# A nanobody against a Streptomyces DUF4279 protein

The target is a DUF4279 domain-containing protein from *Streptomyces*; the sequence used may be just one domain of it.

Target sequence: MNQQARPGESWTLTDVTLLIQKPDLDPEDVTRRLDIQPSAVRNPGVDRWGPPGETSGQWRLQCDERTTRTFSEQLHFILAAAEGRTSVLQSLNAEGCEISIVIGGYAANDSQLSLTAAELIRLARLDIPLTLTPSLSER

The site is a face of β-strands bordered by loops. The strands mix charged and polar side chains (Asp15, Thr17, Arg42, Gln58, Arg60) with hydrophobic and aromatic ones (Leu19, Val102, Tyr106). The loops add Leu13, Trp49, Gln62, Glu65 and Glu138, among others.

The binder is a nanobody, numbered sequentially along its chain.

Starting sequence: EVQLVESGGGLVQAGGSLRLSCAASGSSFRLSILGWYRQAPGKQRVVVASINPLGSTTYSNSVKGRFTISRDNAKNTVYLQMNSLKPEDTAVYYCWLNDFIGFSYWGQGTQVTVSS

Backbone model:
């Protein structure tokens, strides 16, 4: 049977992020060890408006923020970066870093996010948790 | 690396107008909820207005109809147009960014003083 799926409404404004976090993370060390310039970092410390000592350090890699790429292109960029650095990522994880691939976007009614079998196999081989953080249209 | 820089505060007479701007550096601006909070002397910080990535806005009751929040994703900038200002609007106004993972970032604040 020929699958003639009507192009459905996808999640909009998608983002795929490799996130590395730890309470005492040194983002410069992560940058050196991965040999990847991050898109954003957060040094550990006190959130000005949050509880003392609760802010974990973060290291994030995302696609170029100035270019709107498709979800698939964003995912493939992150997968390629992680696949090239699996031993470093495993070492960081063993040292207490929480490492995840985070997929976000706006999930309007009847919208969907689709992953191919090939993409799922690549994700599974990385052995990195996948986190989905959909946002709904809210006021 | 994520930084928020406010500008546009100052002293203004009651009934006047000010326009606040907040320039963000870092990724994920287009997927972030942007907003403005304010803190009057001796009071808790409270929300004034927010705007989501799709352009939907929310306002506190005290500013509805007088303030307008907007965003320019190409310039990574969020704005607060403040009209019909009252002495009760006197506060430090903080730019706020909440990214799609749920983490918040704050600017240093800009003082708005409304004299009667």
């Amino acid at each position: 049977m020929n699958q003639q799926a009507r192009p459905g409404e996808s999640w909009t404004l998608t983002d795929v992020t490799l996130l590395i976090q730890k309470p005492d993370l040194d983002p410069e060390d992560v940058t050196r060890r991965l040999d990847i310039q991050p898109s954003a970092v957060r040094n550990p410390g006190v959130d000005r408006w949050g509880p003392p000592g609760e802010t974990s350090g973060q290291w994030r890699l995302q696609c170029d923020e100035r270019t709107t790429r498709t979800f698939s292109e964003q995912l493939h960029f992150i997968l390629a970066a992680a696949e090239g650095r699996t031993s470093v990522l495993q070492s960081l994880n063993a040292e207490g870093c929480e490492i995840s691939i985070v997929i976000g976007g706006y999930a309007a009614n009847d919208s969907q996010l689709s992953l191919t079998a090939a993409e799922l196999i690549r994700l599974a081989r990385l052995d990195i948790p996948l986190t989905l953080t959909p946002s709904l249209s809210e006021r | 690396e994520v930084q928020l820089v406010e500008s546009g505060g100052g002293l203004v007479q009651a009934g006047g107008s000010l326009r606040l701007s907040c320039a963000a550096s870092g990724s994920s601006f287009r997927l972030s909820i942007l907003g403005w909070y304010r803190q009057a002397p001796g009071k808790q910080r409270v929300v004034v207005a927010s705007i989501n990535p799709l352009g939907s806005t929310t306002y506190s009751n005290s500013v509805k109809g007088r303030f307008t929040i907007s965003r320019d994703n190409a310039k990574n900038t969020v704005y607060l147009q403040m009209n019909s200002l009252k002495p009760e609007d006197t506060a430090v106004y903080y730019c706020w960014l909440n990214d799609f993972i749920g983490f918040s970032y704050w600017g240093q604040g800009t003082q708005v003083t409304v004299s009667s």

Every structure and outcome below is a computed prediction, with no experiment behind it. Each mutant is built on the running best and compared with it. At first that is the starting design, which has no reliable pose on the target.

## 1. Ser27→Thr + Phe103→Ile

Two β-branched residues enter, one in CDR1 and one in CDR3. Neither original residue has a partner that can be assigned. Computed binding goes down, and the mutant finds no dependable pose, so contacts offer no explanation.

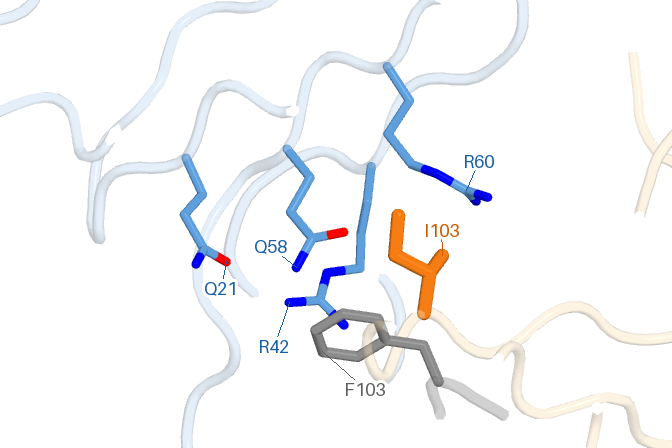
Phe103→Ile near target Arg42, Gln58 and Arg60, with the old side chain in gray, the new one in orange and target residues in blue. Throughout, dashed lines are the polar contacts of just the one model drawn; the text follows the consensus of the predictions, so the two can differ.

## 2. Ser27→Asn + Phe103→Leu

The same two positions, without known contacts, receive an amide and a leucine. The pair is expected to hurt binding. Placement stays uncertain, and this second aliphatic replacement for Phe103 is set aside with its companion.

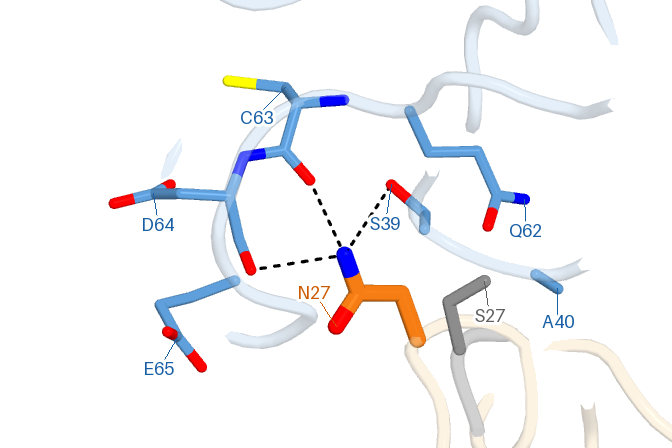
Ser27→Asn beside target Gln62, Asp64 and Glu65.

## 3. Ser28→Leu + Leu54→Met

CDR1 gains a hydrophobic side chain and CDR2 a more flexible one, at positions with no defined partners. These edits are expected to reduce affinity. No clear binding mode emerges to show why, and the starting design remains the running best.

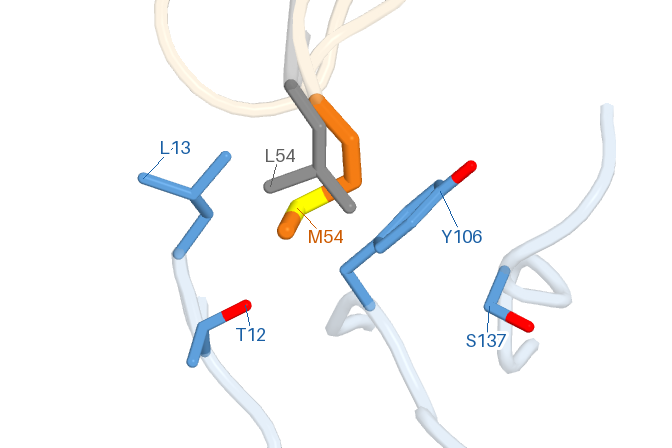
Leu54→Met near target Leu13, Tyr106 and Ser137.

## 4. Arg30→Met + Asn52→Glu

This mutant removes a positive charge from CDR1 and adds a negative one to CDR2, again where contacts are unknown. It is predicted to destabilize the complex. The shift in charge may matter, but with the pose unresolved that is only a guess.

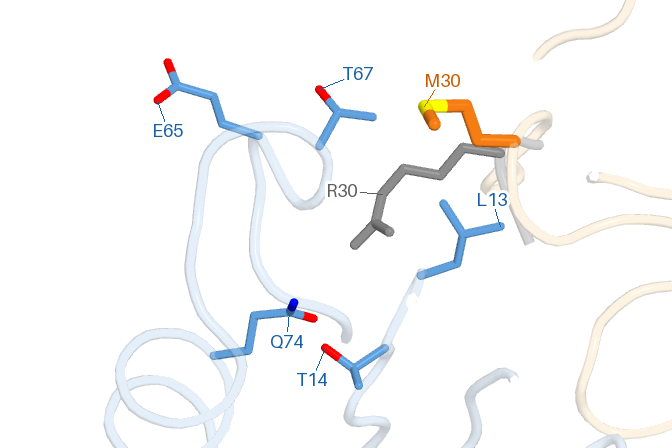
Arg30→Met near target Leu13, Thr14 and Glu65.

## 5. Ser28→Asn + Phe103→Ser

An amide goes into CDR1, and a small hydroxyl replaces the CDR3 ring; neither old residue has an established contact. Computed binding goes up, and the mutant becomes the running best.

A definite pose now appears. Binder Ser103 hydrogen-bonds to target Gln58, while Asn28 grazes target Asp15. Serine plausibly suits this polar patch better than phenylalanine, isoleucine or leucine, none of which has a hydrogen-bonding side chain. The two edits share the credit, however.

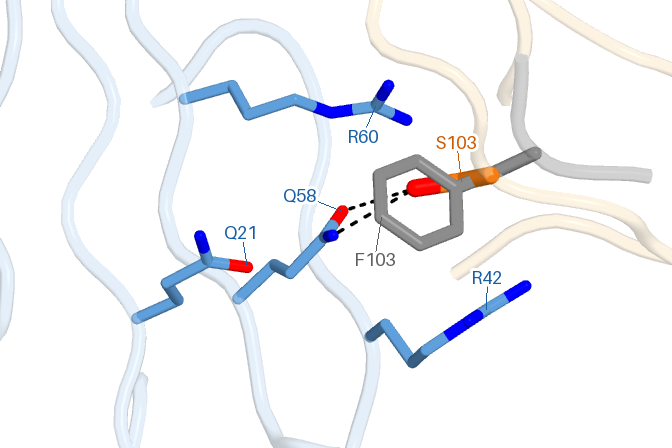
Phe103→Ser with target Arg42, Gln58 and Arg60.

## 6. Arg30→Gln + Ser103→Leu

Binder Arg30 only brushes target Leu13, whereas Ser103 holds the hydrogen bond to target Gln58. Replacing them with glutamine and leucine is expected to reduce affinity sharply. The pose dissolves. Losing the hydroxyl at 103 is a likely cause, although the lost charge at 30 could contribute.

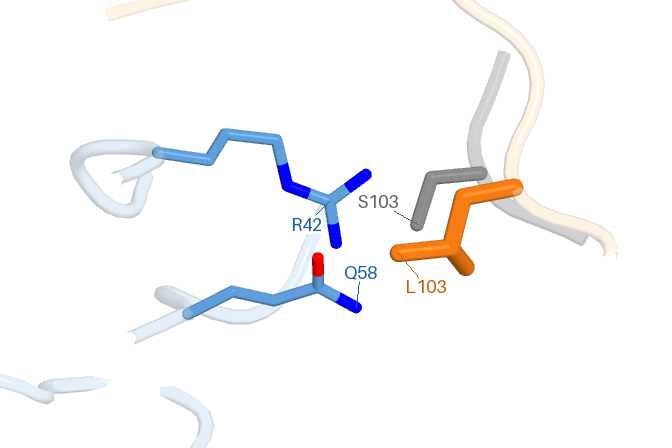
Ser103→Leu beside target Arg42 and Gln58.

## 7. Arg30→Trp + Leu31→His + Ser103→Glu

Two rings enter CDR1, where Arg30 skims target Leu13 and Leu31 rests against target Leu13 and Asp15. An acid replaces Ser103, the partner of target Gln58. Computed binding falls steeply, and the nanobody can no longer be placed. Glutamate might seem a match for the nearby target arginines, but any benefit is hidden in this triple change.

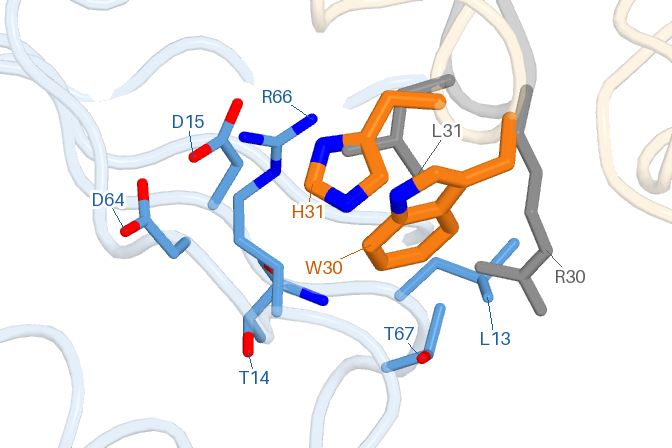
Arg30→Trp + Leu31→His near target Leu13, Thr14 and Asp15.

## 8. Leu54→Phe + Ser56→Tyr + Ser104→Tyr

Three positions become aromatic. Binder Leu54 lies against target Leu13 and Tyr106, Ser56 lightly meets target Glu138, and Ser104 hydrogen-bonds through its backbone to target Arg42. The set is predicted to destabilize the complex severely. No trustworthy pose survives, perhaps because the added bulk cannot fit at one or more of these positions.

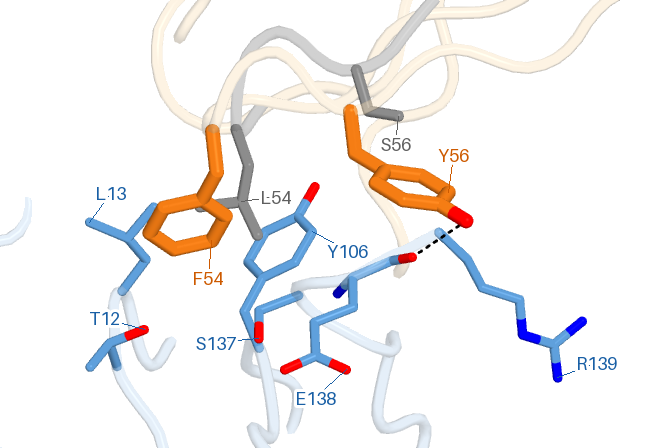
Leu54→Phe + Ser56→Tyr near target Leu13, Tyr106 and Glu138.

## 9. Leu31→Ile + Ser103→Phe + Ser104→Asp

Binder Leu31, which contacts target Leu13 and Asp15, becomes its isomer. The serines bonded to target Gln58 and Arg42 become phenylalanine and aspartate. This is expected to hurt binding badly. Once more the pose disappears in a mutant lacking Ser103, though either companion edit may add to the damage.

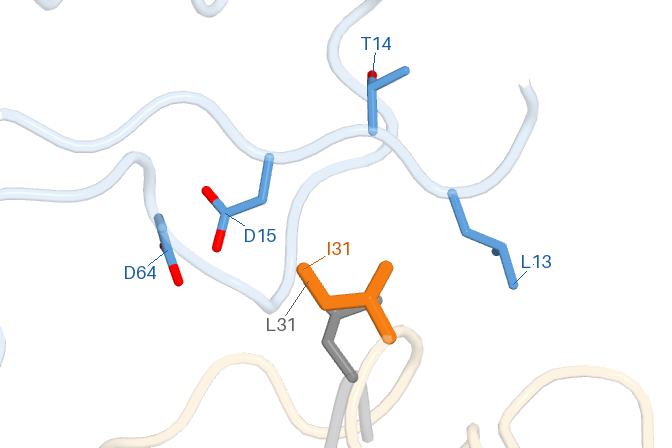
Leu31→Ile beside target Leu13 and Asp15.

## 10. Ile33→Val + Asn52→Gly + Phe100→Leu

Each CDR has one side chain trimmed. Binder Ile33 just reaches target Arg139, Asn52 skirts target Tyr106, Ser137 and Glu138, and Phe100 lies on target Asp15 and Gly104. Computed binding drops far below the running best, leaving no defined pose. Glycine exposes a flat patch of strand that a ring may cover better than leucine, though the flexibility introduced at binder position 52 is another suspect.

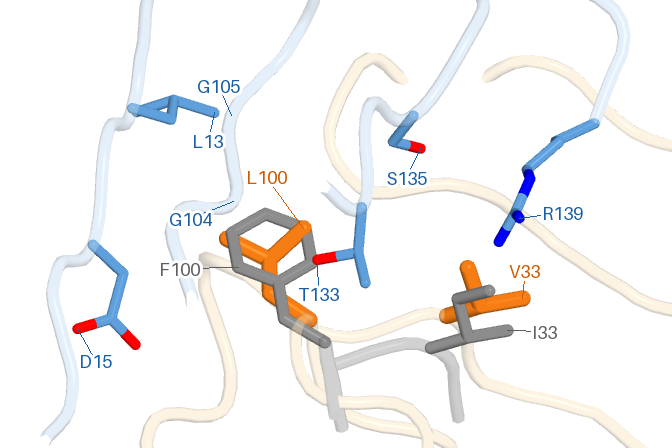
Ile33→Val + Phe100→Leu with target Asp15, Gly104 and Arg139.

## 11. Asn28→Gly + Ile33→Thr

These CDR1 edits alter two marginal contacts, Asn28 with target Asp15 and Ile33 with target Arg139. Together they are expected to reduce affinity.

The Gly28 backbone hydrogen-bonds to target Glu65, and binder Ser27 gains a bond to target Gln62. However, Thr33 has no lasting partner, and binder Ile101 leaves target Val102. The new polar bonds apparently fail to repay the lost packing.

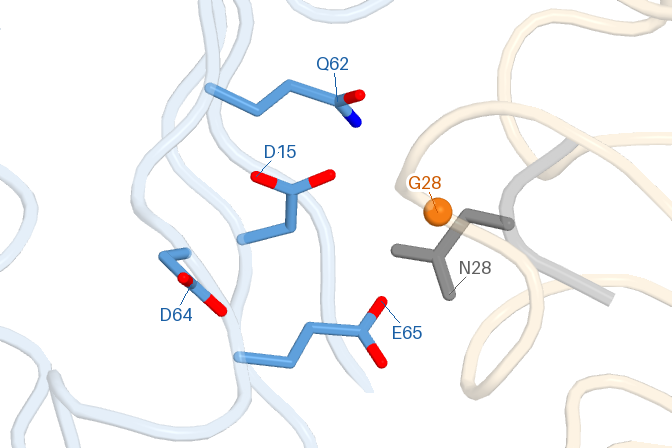
Asn28→Gly near target Asp15, Gln62 and Glu65.

## 12. Phe100→Tyr + Ser103→Phe

The binder ring over target Asp15 and Gly104 gains a hydroxyl, while the serine bonded to target Gln58 reverts to phenylalanine. Computed binding goes down and the pose becomes uncertain. This fits the other mutants with a hydrophobic residue at 103, so it says little about tyrosine at 100.

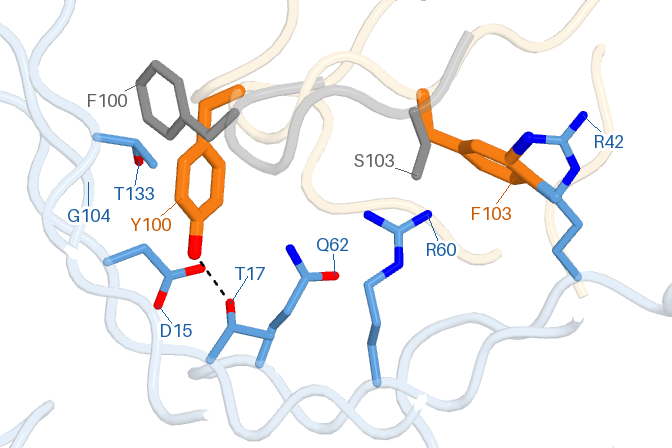
Phe100→Tyr + Ser103→Phe with target Asp15, Thr17, Arg42 and Arg60.

## 13. Asn28→Arg + Leu31→Lys + Tyr105→Trp

Two positive charges enter CDR1, where Asn28 grazes target Asp15 and Leu31 contacts target Leu13 and Asp15. In CDR3, tryptophan replaces a tyrosine that leans on target Arg42 and hydrogen-bonds to target Arg60. The combination is predicted to stabilize the complex, and all three edits are carried forward.

Binder Arg28 and Lys31 both form salt bridges with target Asp15. Arg28 also lies along target Gln62 and Glu65 and hydrogen-bonds to Gln62 and the Cys63 backbone, while Lys31 bonds to the target's Thr14 backbone. Trp105 keeps the packing on Arg42 but gives up the bond to Arg60. Long, positive side chains appear to complement this acidic edge, although no single edit is isolated.

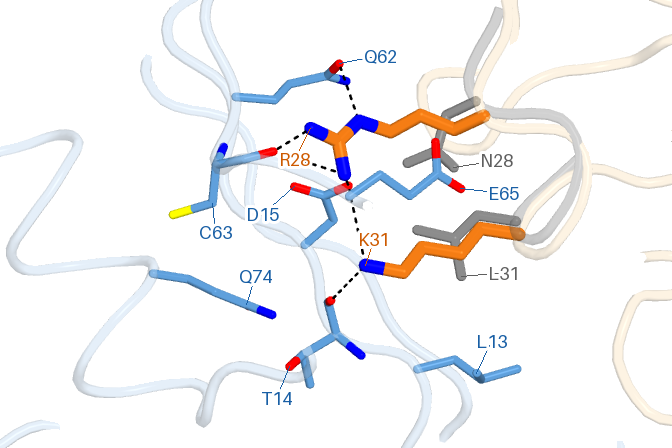
Asn28→Arg + Leu31→Lys with target Thr14, Asp15, Gln62, Cys63 and Glu65.

## 14. Asn52→Lys + Leu54→Ala

Both CDR2 residues face target Tyr106 and Ser137, Asn52 loosely and Leu54 closely. Exchanging them for lysine and alanine is expected to hurt binding.

Binder Lys52 makes a salt bridge with target Glu138, but Ala54 loses steady contact, and binder Glu1 loses a hydrogen bond to target Asn43. An ion pair on a loop is probably poor compensation for leucine's packing.

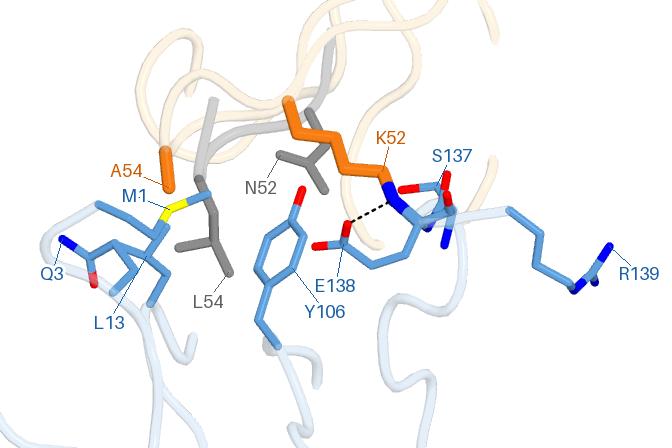
Asn52→Lys + Leu54→Ala near target Tyr106, Ser137 and Glu138.

## 15. Arg28→Gly + Asp99→Asn

Two charges are removed: binder Arg28, with its network around target Asp15, Gln62, Cys63 and Glu65, and Asp99, which pairs with target Arg60. Computed binding goes down.

Gly28 offers only a backbone bond to target Glu65, and Asn99 scarcely meets Arg60. Binder Ser103 also loses a hydrogen bond it had acquired to Arg60. New packing of Phe100 on target Val102 does not appear to offset the broken salt bridges.

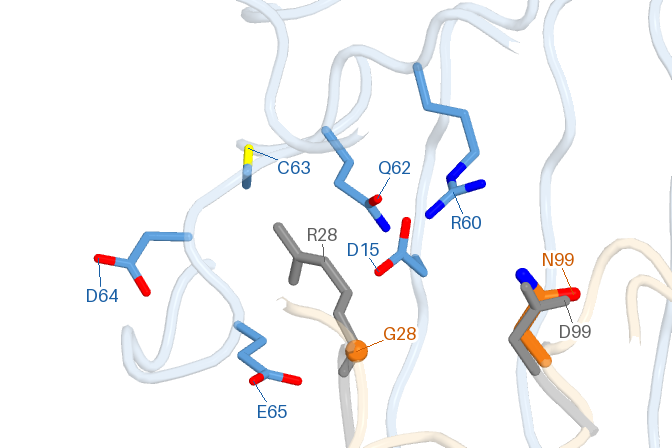
Arg28→Gly + Asp99→Asn with target Asp15, Arg60, Gln62 and Glu65.

## 16. Pro53→Leu + Ser103→Gln

Leucine replaces the CDR2 proline resting on target Tyr106, and glutamine replaces the serine bonded to target Gln58 and Arg60. The mutant is predicted to destabilize the complex.

Leu53 contacts both Tyr106 and Leu13 of the target. Gln103 bonds to target Arg42 in place of serine's partners, and binder Glu1 trades target Asn43 for a backbone bond with Val41. Polarity alone may be insufficient at 103, or the CDR2 loop may miss proline's rigidity.

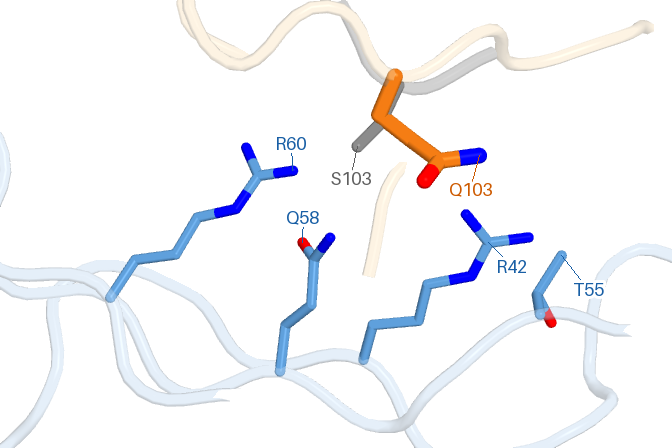
Ser103→Gln among target Arg42, Gln58 and Arg60.

## 17. Asn98→His + Phe100→Tyr

In CDR3, Asn98 has no steady partner and Phe100 rests on target Asp15. Changing them to histidine and tyrosine is expected to enhance affinity, and this mutant becomes the running best.

Tyr100 covers target Asp15 and Gly104 and hydrogen-bonds to target Thr17, against which binder Ile101 now packs. Tyrosine seems to preserve the ring while supplying a polar partner; in mutant 12, the loss of Ser103 may have masked this. His98 makes no persistent contact, but could help by shaping the loop.

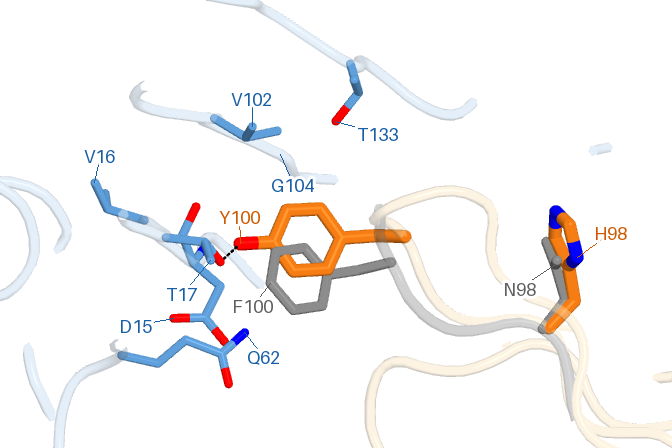
Asn98→His + Phe100→Tyr with target Asp15, Thr17 and Gly104.

## 18. Ile33→Pro + Pro53→Leu

One proline is introduced and another removed. Binder Ile33 lightly touches target Tyr106 and Arg139, and Pro53 sits against Tyr106. Computed binding goes down sharply.

Leu53 packs against target Tyr106 and Ser135, while Pro33 has no stable contact. These small differences hardly explain so large a fall. Proline at 33, which lacks a backbone NH, may disturb the nanobody's own structure.

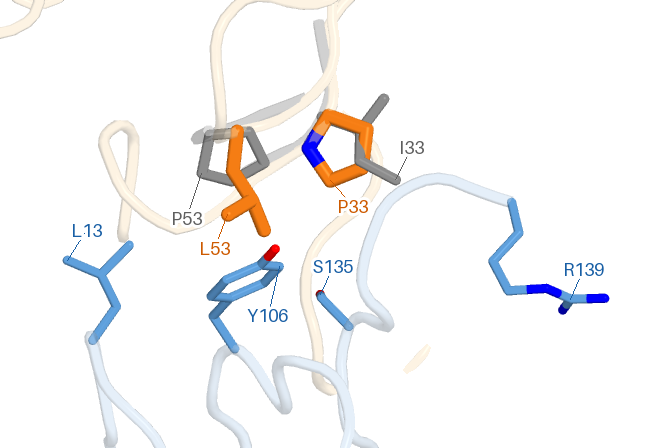
Ile33→Pro + Pro53→Leu near target Tyr106, Ser135 and Arg139.

## The best design and what the target favors

Mutant 17 is the best overall. Relative to the start, it carries Ser28→Arg + Leu31→Lys + Asn98→His + Phe100→Tyr + Phe103→Ser + Tyr105→Trp. Its computed binding is far better, and its modelled interface is moderately confident.

Final sequence: EVQLVESGGGLVQAGGSLRLSCAASGSRFRKSILGWYRQAPGKQRVVVASINPLGSTTYSNSVKGRFTISRDNAKNTVYLQMNSLKPEDTAVYYCWLHDYIGSSWWGQGTQVTVSS

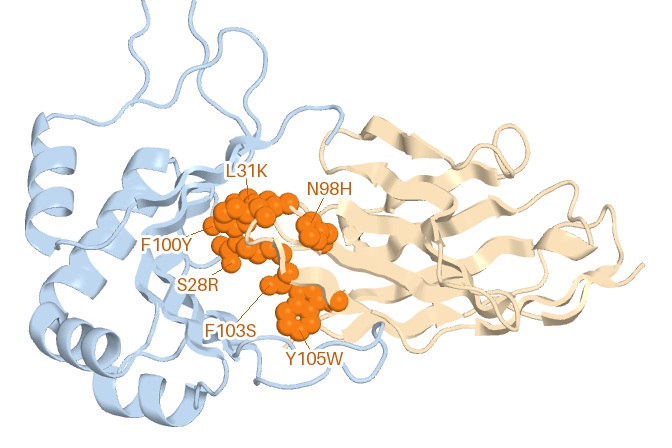
The final complex, with the target in pale blue, the binder in pale orange and side chains that differ from the start as orange spheres.

The predictions favor long, positive side chains at binder positions 28 and 31, converging on target Asp15, and an acid at 99 opposite target Arg60. Across the strands, they favor a hydroxyl-bearing ring at 100 for target Gly104 and Thr17, and hydrophobic Ile101 against target Thr17, Leu19, Arg60 and Val102. Position 103 appears to need a small polar residue, with serine reaching target Gln58 and Arg60. Next to it, the Ser104 backbone and the Trp105 ring engage target Arg42.

At the margins, binder Pro53 and Leu54 cover target Tyr106, and Asn52 bonds to the target's Ser137 backbone. Framework residues Arg45, Trp106 and Gln108, never varied here, meet the target loop from Trp49 to Pro51.

Because the edits came in groups, the cautions are inferences. The predictions argue against larger or hydrophobic residues at 103, proline at 33, leucine at 53, adding several bulky rings at once, removing the salt bridges, and trading established packing for a peripheral polar bond.